# Side-chain changes in a minibinder against a Streptomyces acetyltransferase

The binder covers an exposed β-strand on its target, a Streptomyces acetyltransferase, along with the neighbouring loops and part of a helix. This surface mixes aromatic and aliphatic side chains with charged ones. The 76-residue minibinder pairs its first strand with the target's strand and lays its first helix alongside.

Target sequence: MTTAATETVIRTKTGEIVTITRADVAVAALDTPDYTAHGRNDFWVMADIGGRLIPVVTLMRAVLGDRDPHNTNDAEVKFRELGFRIFMTRLYDENGRPVTLPNDRTRGAKP

Starting binder: SPGVRVAVLGESPLSDDEWAAIARAGRALLPELEALPDPDDRIRTREMRLSSGLYRVTFRLDDARKVIKAFVRRLN

Folding the sequences together gives this model.
């Protein structure tokens, strides 16, 4: 935790290599709603930024100026490299069973 | 109450059984939470001993979305 990187790099879908810092993430987070603002639970991987839980792909797009990362799984990895804690949501129905959302296209593109 | 789900927010190292135990605890609180007249007061905190450690879990009923949100924080 005290050994987090001060910066990291991420490749965009168009092949750009972008250097990002913890400060870049904090600035982007100011304008990024947390997971609860959307009324949805289909975002299942989030970064803790100053006590707010923000979906990692949404946050990374904000950091990259709405450019897409080459691999959406990189968002979680890069935020972890920068020292941000990563949280997940799991949903359980009224019978106590875990819920997989019907639109599991997100497993192939985004969690 | 029928139709109320539990959403558990925790760090990724929790086991499937630990996640489920938190969800069961949240569901067990539903009658108590529903009985509170002010929606802003529909929150409860519990300390839970799980296999990986001791946790503080804050449960909040969001009646409009018919979900109990449980935020999980490790104490030790």
């Amino acid at each position: 935790m005290t050994t987090a990187a001060t910066e990291t790099v991420i490749r965009t879908k168009t092949g750009e290599i972008v250097t990002i810092t913890r400060a870049d993430v904090a600035v982007a987070a100011l304008d990024t709603p947390d997971y609860t603002a959307h009324g949805r639970n289909d975002f299942w991987v989030m970064a803790d930024i100053g006590g707010r839980l923000i979906p990692v792909v949404t946050l990374m797009r904000a950091v990259l100026g709405d450019r897409d990362p080459h691999n959406t799984n990189d968002a979680e990895v890069k935020f972890r490299e920068l020292g941000f804690r990563i949280f997940m949501t799991r949903l359980y129905d009224e019978n106590g069973r875990p819920v997989t959302l019907p639109n599991d296209r997100t497993r192939g593109a985004k969690p | 109450s029928p139709g109320v789900r539990v959403a558990v927010l925790g760090e990724s190292p929790l086991s499937d059984d630990e996640w489920a135990a938190i969800a069961r605890a949240g569901r067990a609180l539903l009658p108590e939470l529903e009985a509170l007249p002010d929606p802003d007061d529909r929150i409860r905190t519990r300390e839970m001993r799980l296999s990986s450690g001791l946790y503080r879990v804050t449960f909040r009923l969001d009646d409009a979305r018919k979900v109990i949100k449980a935020f999980v924080r490790r104490l030790n």

All structures and effects on binding here are computed rather than measured. Each mutant is made from the best design so far and compared with it.

1. The binder is altered by p.Trp19Lys and p.Arg27Asp, and its predicted grip is greatly loosened. Both positions lie in the first helix, where Trp19 rests against target Met88 and Arg90, and Arg27 hydrogen-bonds to the backbone of target Asp93 and Glu94. The mutant cannot be placed reliably on the target. Losing a broad ring or bringing an acid to an acidic loop could each be responsible.

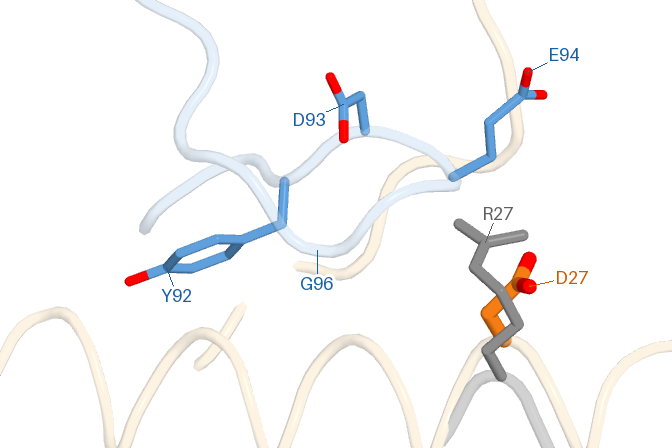
The p.Arg27Asp change, with the old side chain gray, the new one orange, and target Tyr92, Asp93, Glu94 and Gly96 blue. The close-ups each come from a single predicted structure, whose polar contacts are dashed; the text counts only contacts that most of the models share.

2. For the p.Val4Lys mutant, predicted affinity declines. Binder Val4, in the loop before the first strand, only grazes target Asp93 and Glu94. Lysine might seem a good partner for these acids, but no dependable binding arrangement emerges, and the faint original contacts do not explain why.

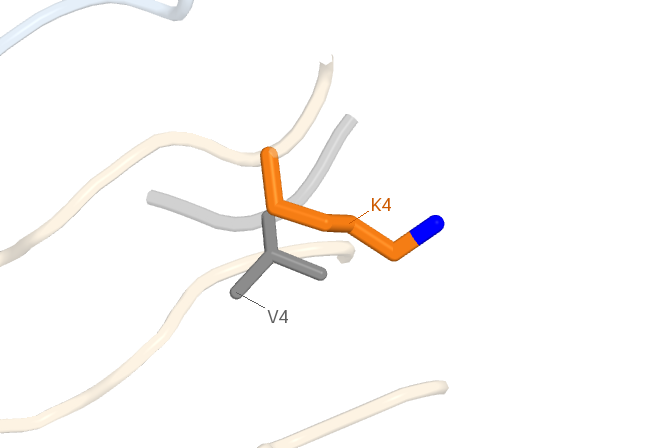
The p.Val4Lys change, with no target residue close enough to draw.

3. A quick pass on p.Arg5Leu with p.Val8Glu: the pair seems to hurt predicted binding badly. In the binder's first strand, Arg5 lies against target Leu91 and Asp93, while Val8 makes a backbone hydrogen bond with Arg90 and touches Tyr92. The mutant's position is uncertain. Glutamate may suit this strand and its aromatic neighbour poorly, though neither change is tested alone.

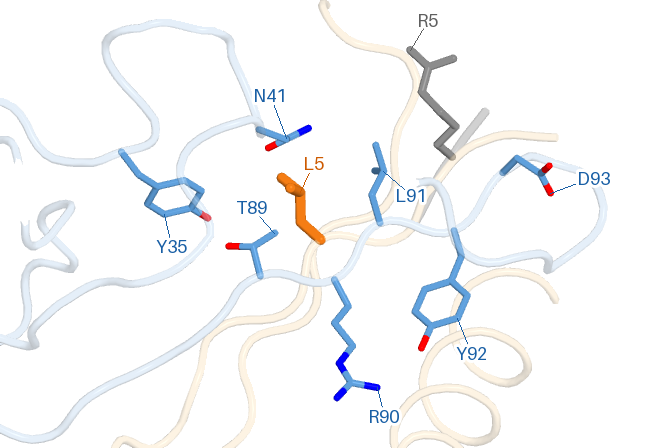
The p.Arg5Leu change laid onto the earlier pose, near target residues including Leu91, Tyr92 and Asp93.

4. In this binder, p.Val4Ala reduces predicted binding and leaves the docking unresolved. Both a small side chain and a long, charged one thus fare worse than valine. Since Val4 hardly reaches the target, its branched shape may instead help organize the start of the binder's strand.

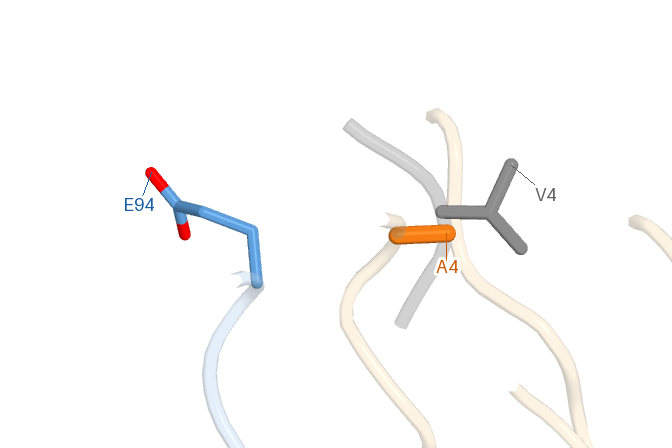
The p.Val4Ala change beside target Glu94.

5. The binder is altered by p.Gly3Ser, and its modelled grip stays about as it was. Either residue in this loop position just brushes target Glu94, so the added hydroxyl appears to find no useful partner. Binder Leu9 loses contact with target Leu53 at no evident cost. Glycine is retained.

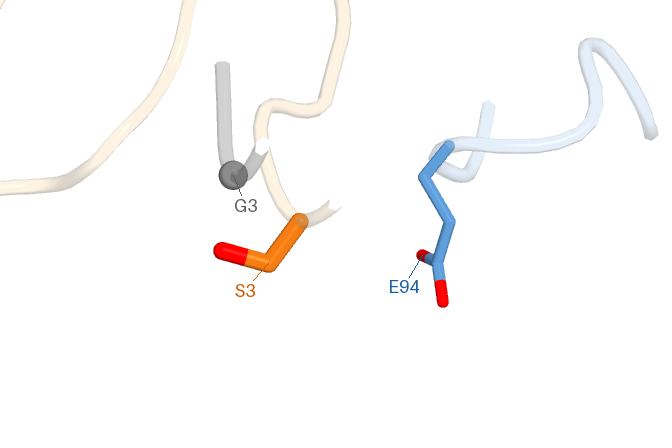
The p.Gly3Ser change beside target Glu94.

6. For the p.Arg65Tyr mutant, computed affinity holds roughly steady. Binder Arg65, in a loop, touches target Gly39, whereas tyrosine finds no lasting contact. Elsewhere, binder Val4 gains contact with target Leu91 and Val99, and binder Arg5 gains a backbone bond with Tyr92. In exchange, binder Arg5, Leu9 and Arg27 lose their respective links to target Leu91, Tyr35 and Asp93. The change is not carried forward.

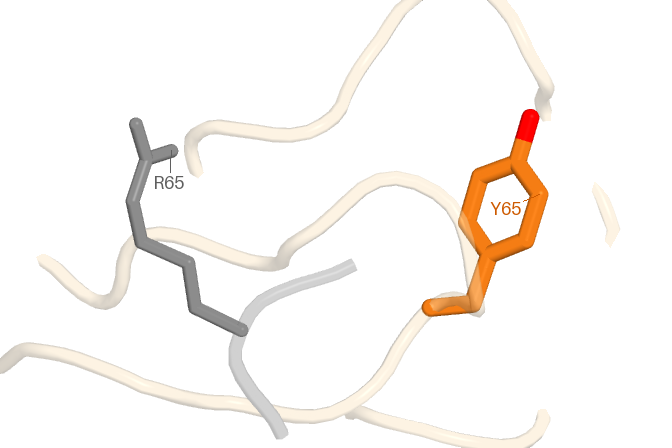
The p.Arg65Tyr change, with the old binder laid onto the new pose and no target residue close enough to draw.

7. A quick pass on p.Glu11Ser: it seems to hurt predicted binding severely. Just past the first strand, binder Glu11 lies against target Arg85 and Phe87 and forms a salt bridge with the arginine. The serine mutant has no reliable placement. A short, neutral side chain cannot replace that charge pair, which probably anchors this end of the strand.

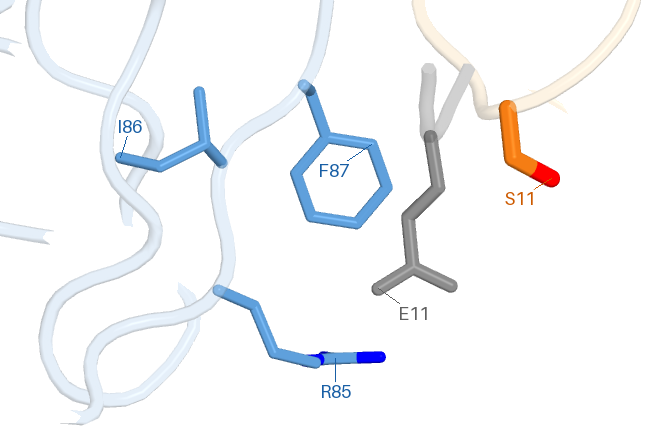
The p.Glu11Ser change with target Arg85, Ile86 and Phe87.

8. In this binder, p.Val8Leu with p.Arg73Glu sharply reduces expected binding. Binder Arg73, in the fourth strand, sits near the like charge of target Arg85, so reversing it looks favorable on paper. Yet the mutant yields no trustworthy complex. Leucine may fit less well than valine beside target Tyr92, but the effects of the two changes cannot be separated.

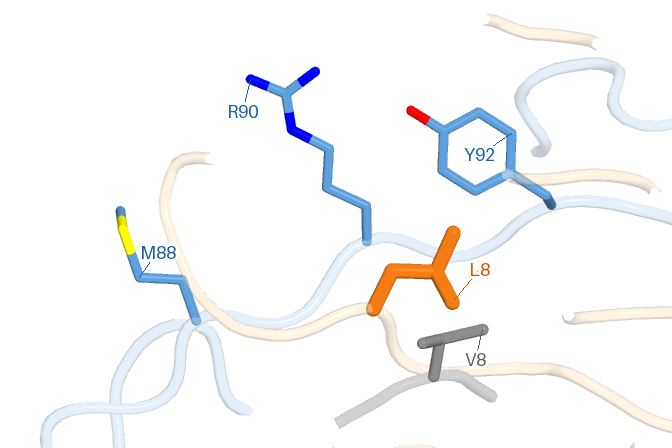
The p.Val8Leu change with target Met88, Arg90 and Tyr92.

9. The binder is altered by p.Gly3Ile and p.Ala23Met, and its predicted grip is loosened. Binder Gly3 scarcely meets the target, while Ala23 in the first helix sets its methyl group against target Tyr92. Methionine may crowd that ring, or isoleucine may restrict the loop. With the mutant's docking uncertain, both explanations remain open.

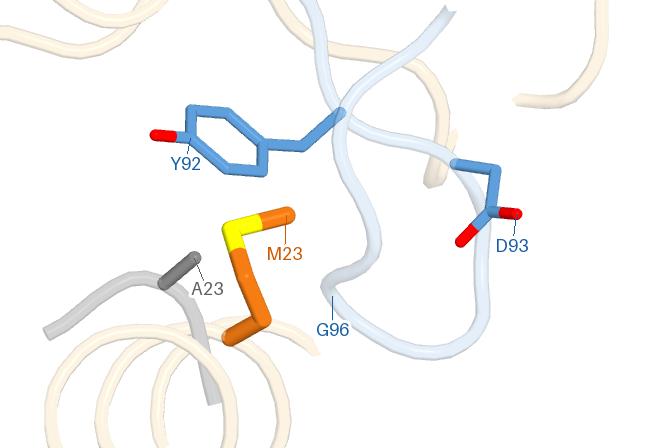
The p.Ala23Met change with target Tyr92, Asp93 and Gly96.

10. For the mutant combining p.Ala7Phe and p.Trp19Tyr, predicted affinity declines steeply. Binder Ala7, in the first strand, lightly touches target Thr89, Arg90 and Leu91, and a phenyl ring may not fit there. Tyrosine also offers less surface than Trp19 for covering target Met88 and Arg90. No convincing bound structure is available to distinguish these possibilities.

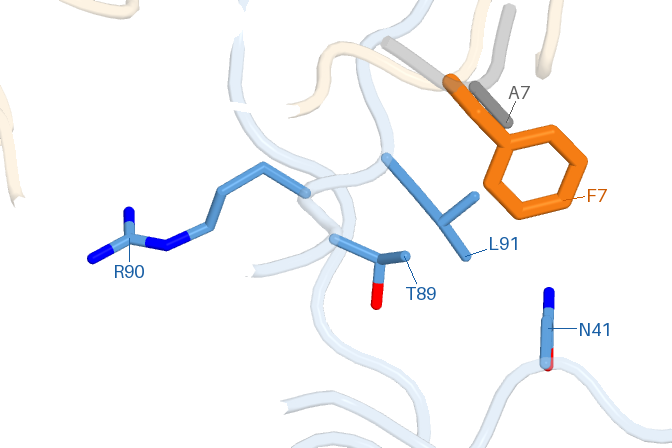
The p.Ala7Phe change with target Asn41, Thr89, Arg90 and Leu91.

11. A quick pass on p.Gly10Ser: it seems to help predicted binding greatly. Serine keeps glycine's backbone hydrogen bond with target Met88, and the binder shifts. The contacts gained and lost elsewhere match those of the neutral mutant 6, so they do not explain the gain by themselves. Serine is less flexible than glycine and may steady the end of the first strand for pairing. This mutant becomes the best design so far.

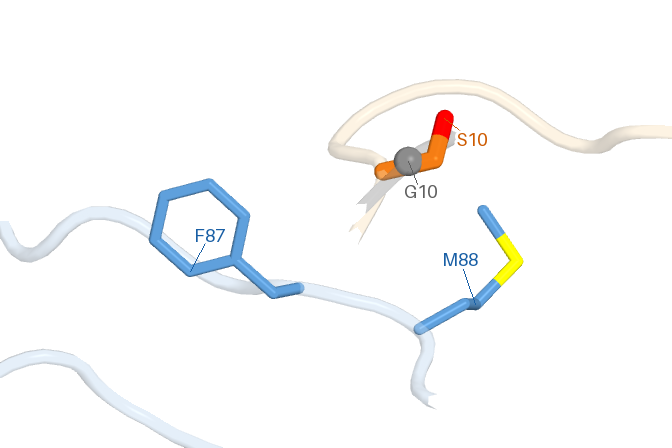
The p.Gly10Ser change near target Phe87 and Met88, with the old binder laid onto the new pose.

12. In this binder, p.Arg5Trp with p.Leu9Ile boosts predicted binding. The pose shifts again. Binder position 5 gives up its backbone bond with target Tyr92, but tryptophan spreads over Arg40, Asn41, Tyr92, Asp93 and Val99 and hydrogen-bonds to Glu94. At position 9, isoleucine keeps target Phe87 and Thr89 and exchanges Leu53 for Phe43 and Met46. The wider ring, the strand-favoring isoleucine or both may contribute, and both are carried forward with Ser10.

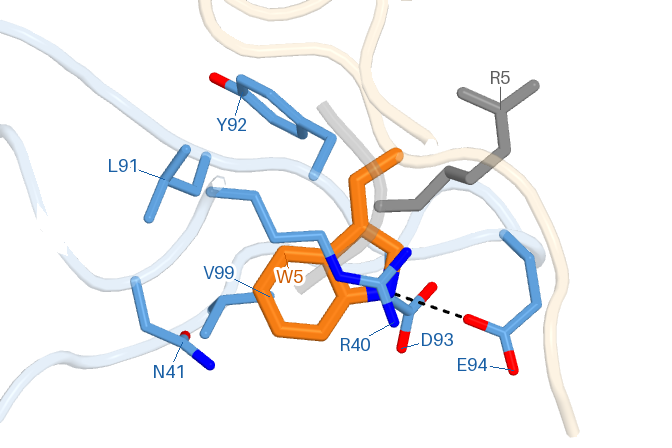
The p.Arg5Trp change near target residues including Arg40, Tyr92, Glu94 and Val99, with the old binder laid onto the new pose.

13. The binder is altered by p.Val8Gln, and its computed grip is much loosened. Glutamine preserves the backbone bond with target Arg90 and the contact with Tyr92. Binder Trp19 and Ala20 now also touch Tyr92, but Asp16 loses its salt bridge to target Arg90, and Arg65 leaves target Gly39. A longer, polar side chain may disturb how the strand and helix sit together. A preference for compact valine would also fit mutants 3 and 8.

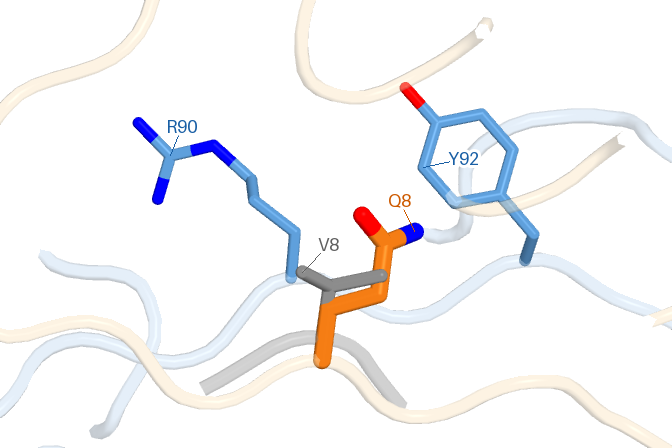
The p.Val8Gln change with target Arg90 and Tyr92.

14. For the p.Lys69Asp mutant, predicted affinity improves. Binder Lys69, in the fourth strand, hydrogen-bonds to the backbone of target Tyr35 and His38 and lies against Tyr35 and Phe43. The shorter aspartate contacts only Tyr35 and hydrogen-bonds to it. Binder Arg60 gains its own hydrogen bond to that tyrosine, while Arg65 trades target Gly39 for Thr36. The acid may help arrange a polar network around Tyr35, and it joins the best design so far.

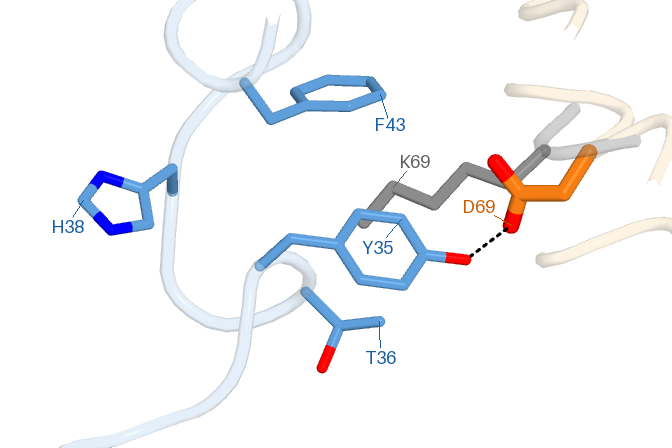
The p.Lys69Asp change with target Tyr35, Thr36, His38 and Phe43.

15. A quick pass on p.Arg27Gln: it seems about neutral for predicted binding. Glutamine in the binder's helix still leans on target Glu94, but loses arginine's hydrogen bonds to the backbone of Asp93 and Glu94. Those bonds apparently add little, perhaps because water can replace them. Arginine stays.

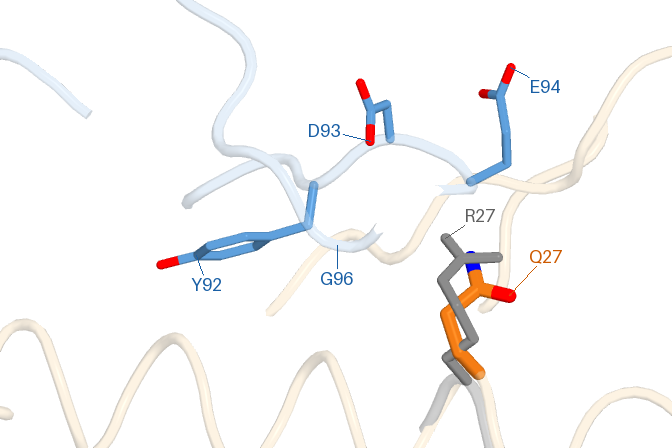
The p.Arg27Gln change with target Tyr92, Asp93, Glu94 and Gly96.

16. In this binder, p.Trp5Lys does not appreciably alter predicted binding. Lysine keeps contact with target Tyr92 and Asp93 and adds Leu91, while losing Arg40, Val99 and the hydrogen bond to Glu94. Its long chain and positive charge may compensate beside the acidic loop. Tryptophan is retained but appears dispensable, which suggests, without proving, that Ile9 matters in mutant 12.

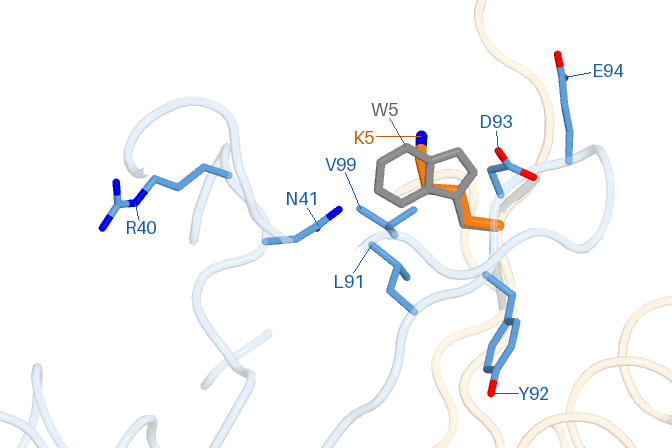
The p.Trp5Lys change near target residues including Arg40, Leu91, Tyr92 and Asp93.

The best design overall is mutant 14, which carries p.Arg5Trp, p.Leu9Ile, p.Gly10Ser and p.Lys69Asp and is predicted to bind far better than the start.

Final binder: SPGVWVAVISESPLSDDEWAAIARAGRALLPELEALPDPDDRIRTREMRLSSGLYRVTFRLDDARKVIDAFVRRLN

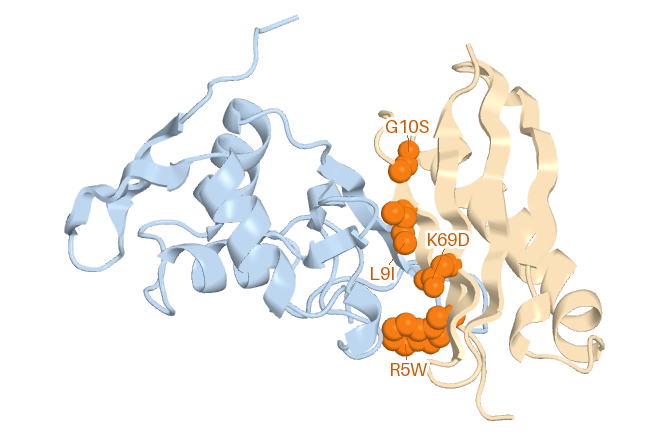
The whole final complex, with the target pale blue, the binder pale orange and side chains that differ from the start as orange spheres.

The predictions favor a binder strand whose positions 6, 8 and 10 pair with the backbone of target Tyr92, Arg90 and Met88. That strand does best with compact valine at 8 and serine rather than glycine at 10, flanked by valine at 4 and a glutamate at 11 facing target Arg85. Isoleucine at 9 appears to suit the hydrophobic patch around target Met46 and Phe87, and position 5 accepts tryptophan or lysine. Near target Tyr35, aspartate is favored over lysine at binder position 69.

In the binder's helix, the predictions support keeping a large aromatic at 19 and a small residue at 23, although this evidence comes from paired changes, as does the caution against bulk at 7. Positions 3, 27 and 65 tolerate the single changes tried. The clearest things to avoid are a long, polar side chain at 8, loss of the acid at 11, and lysine or alanine at 4.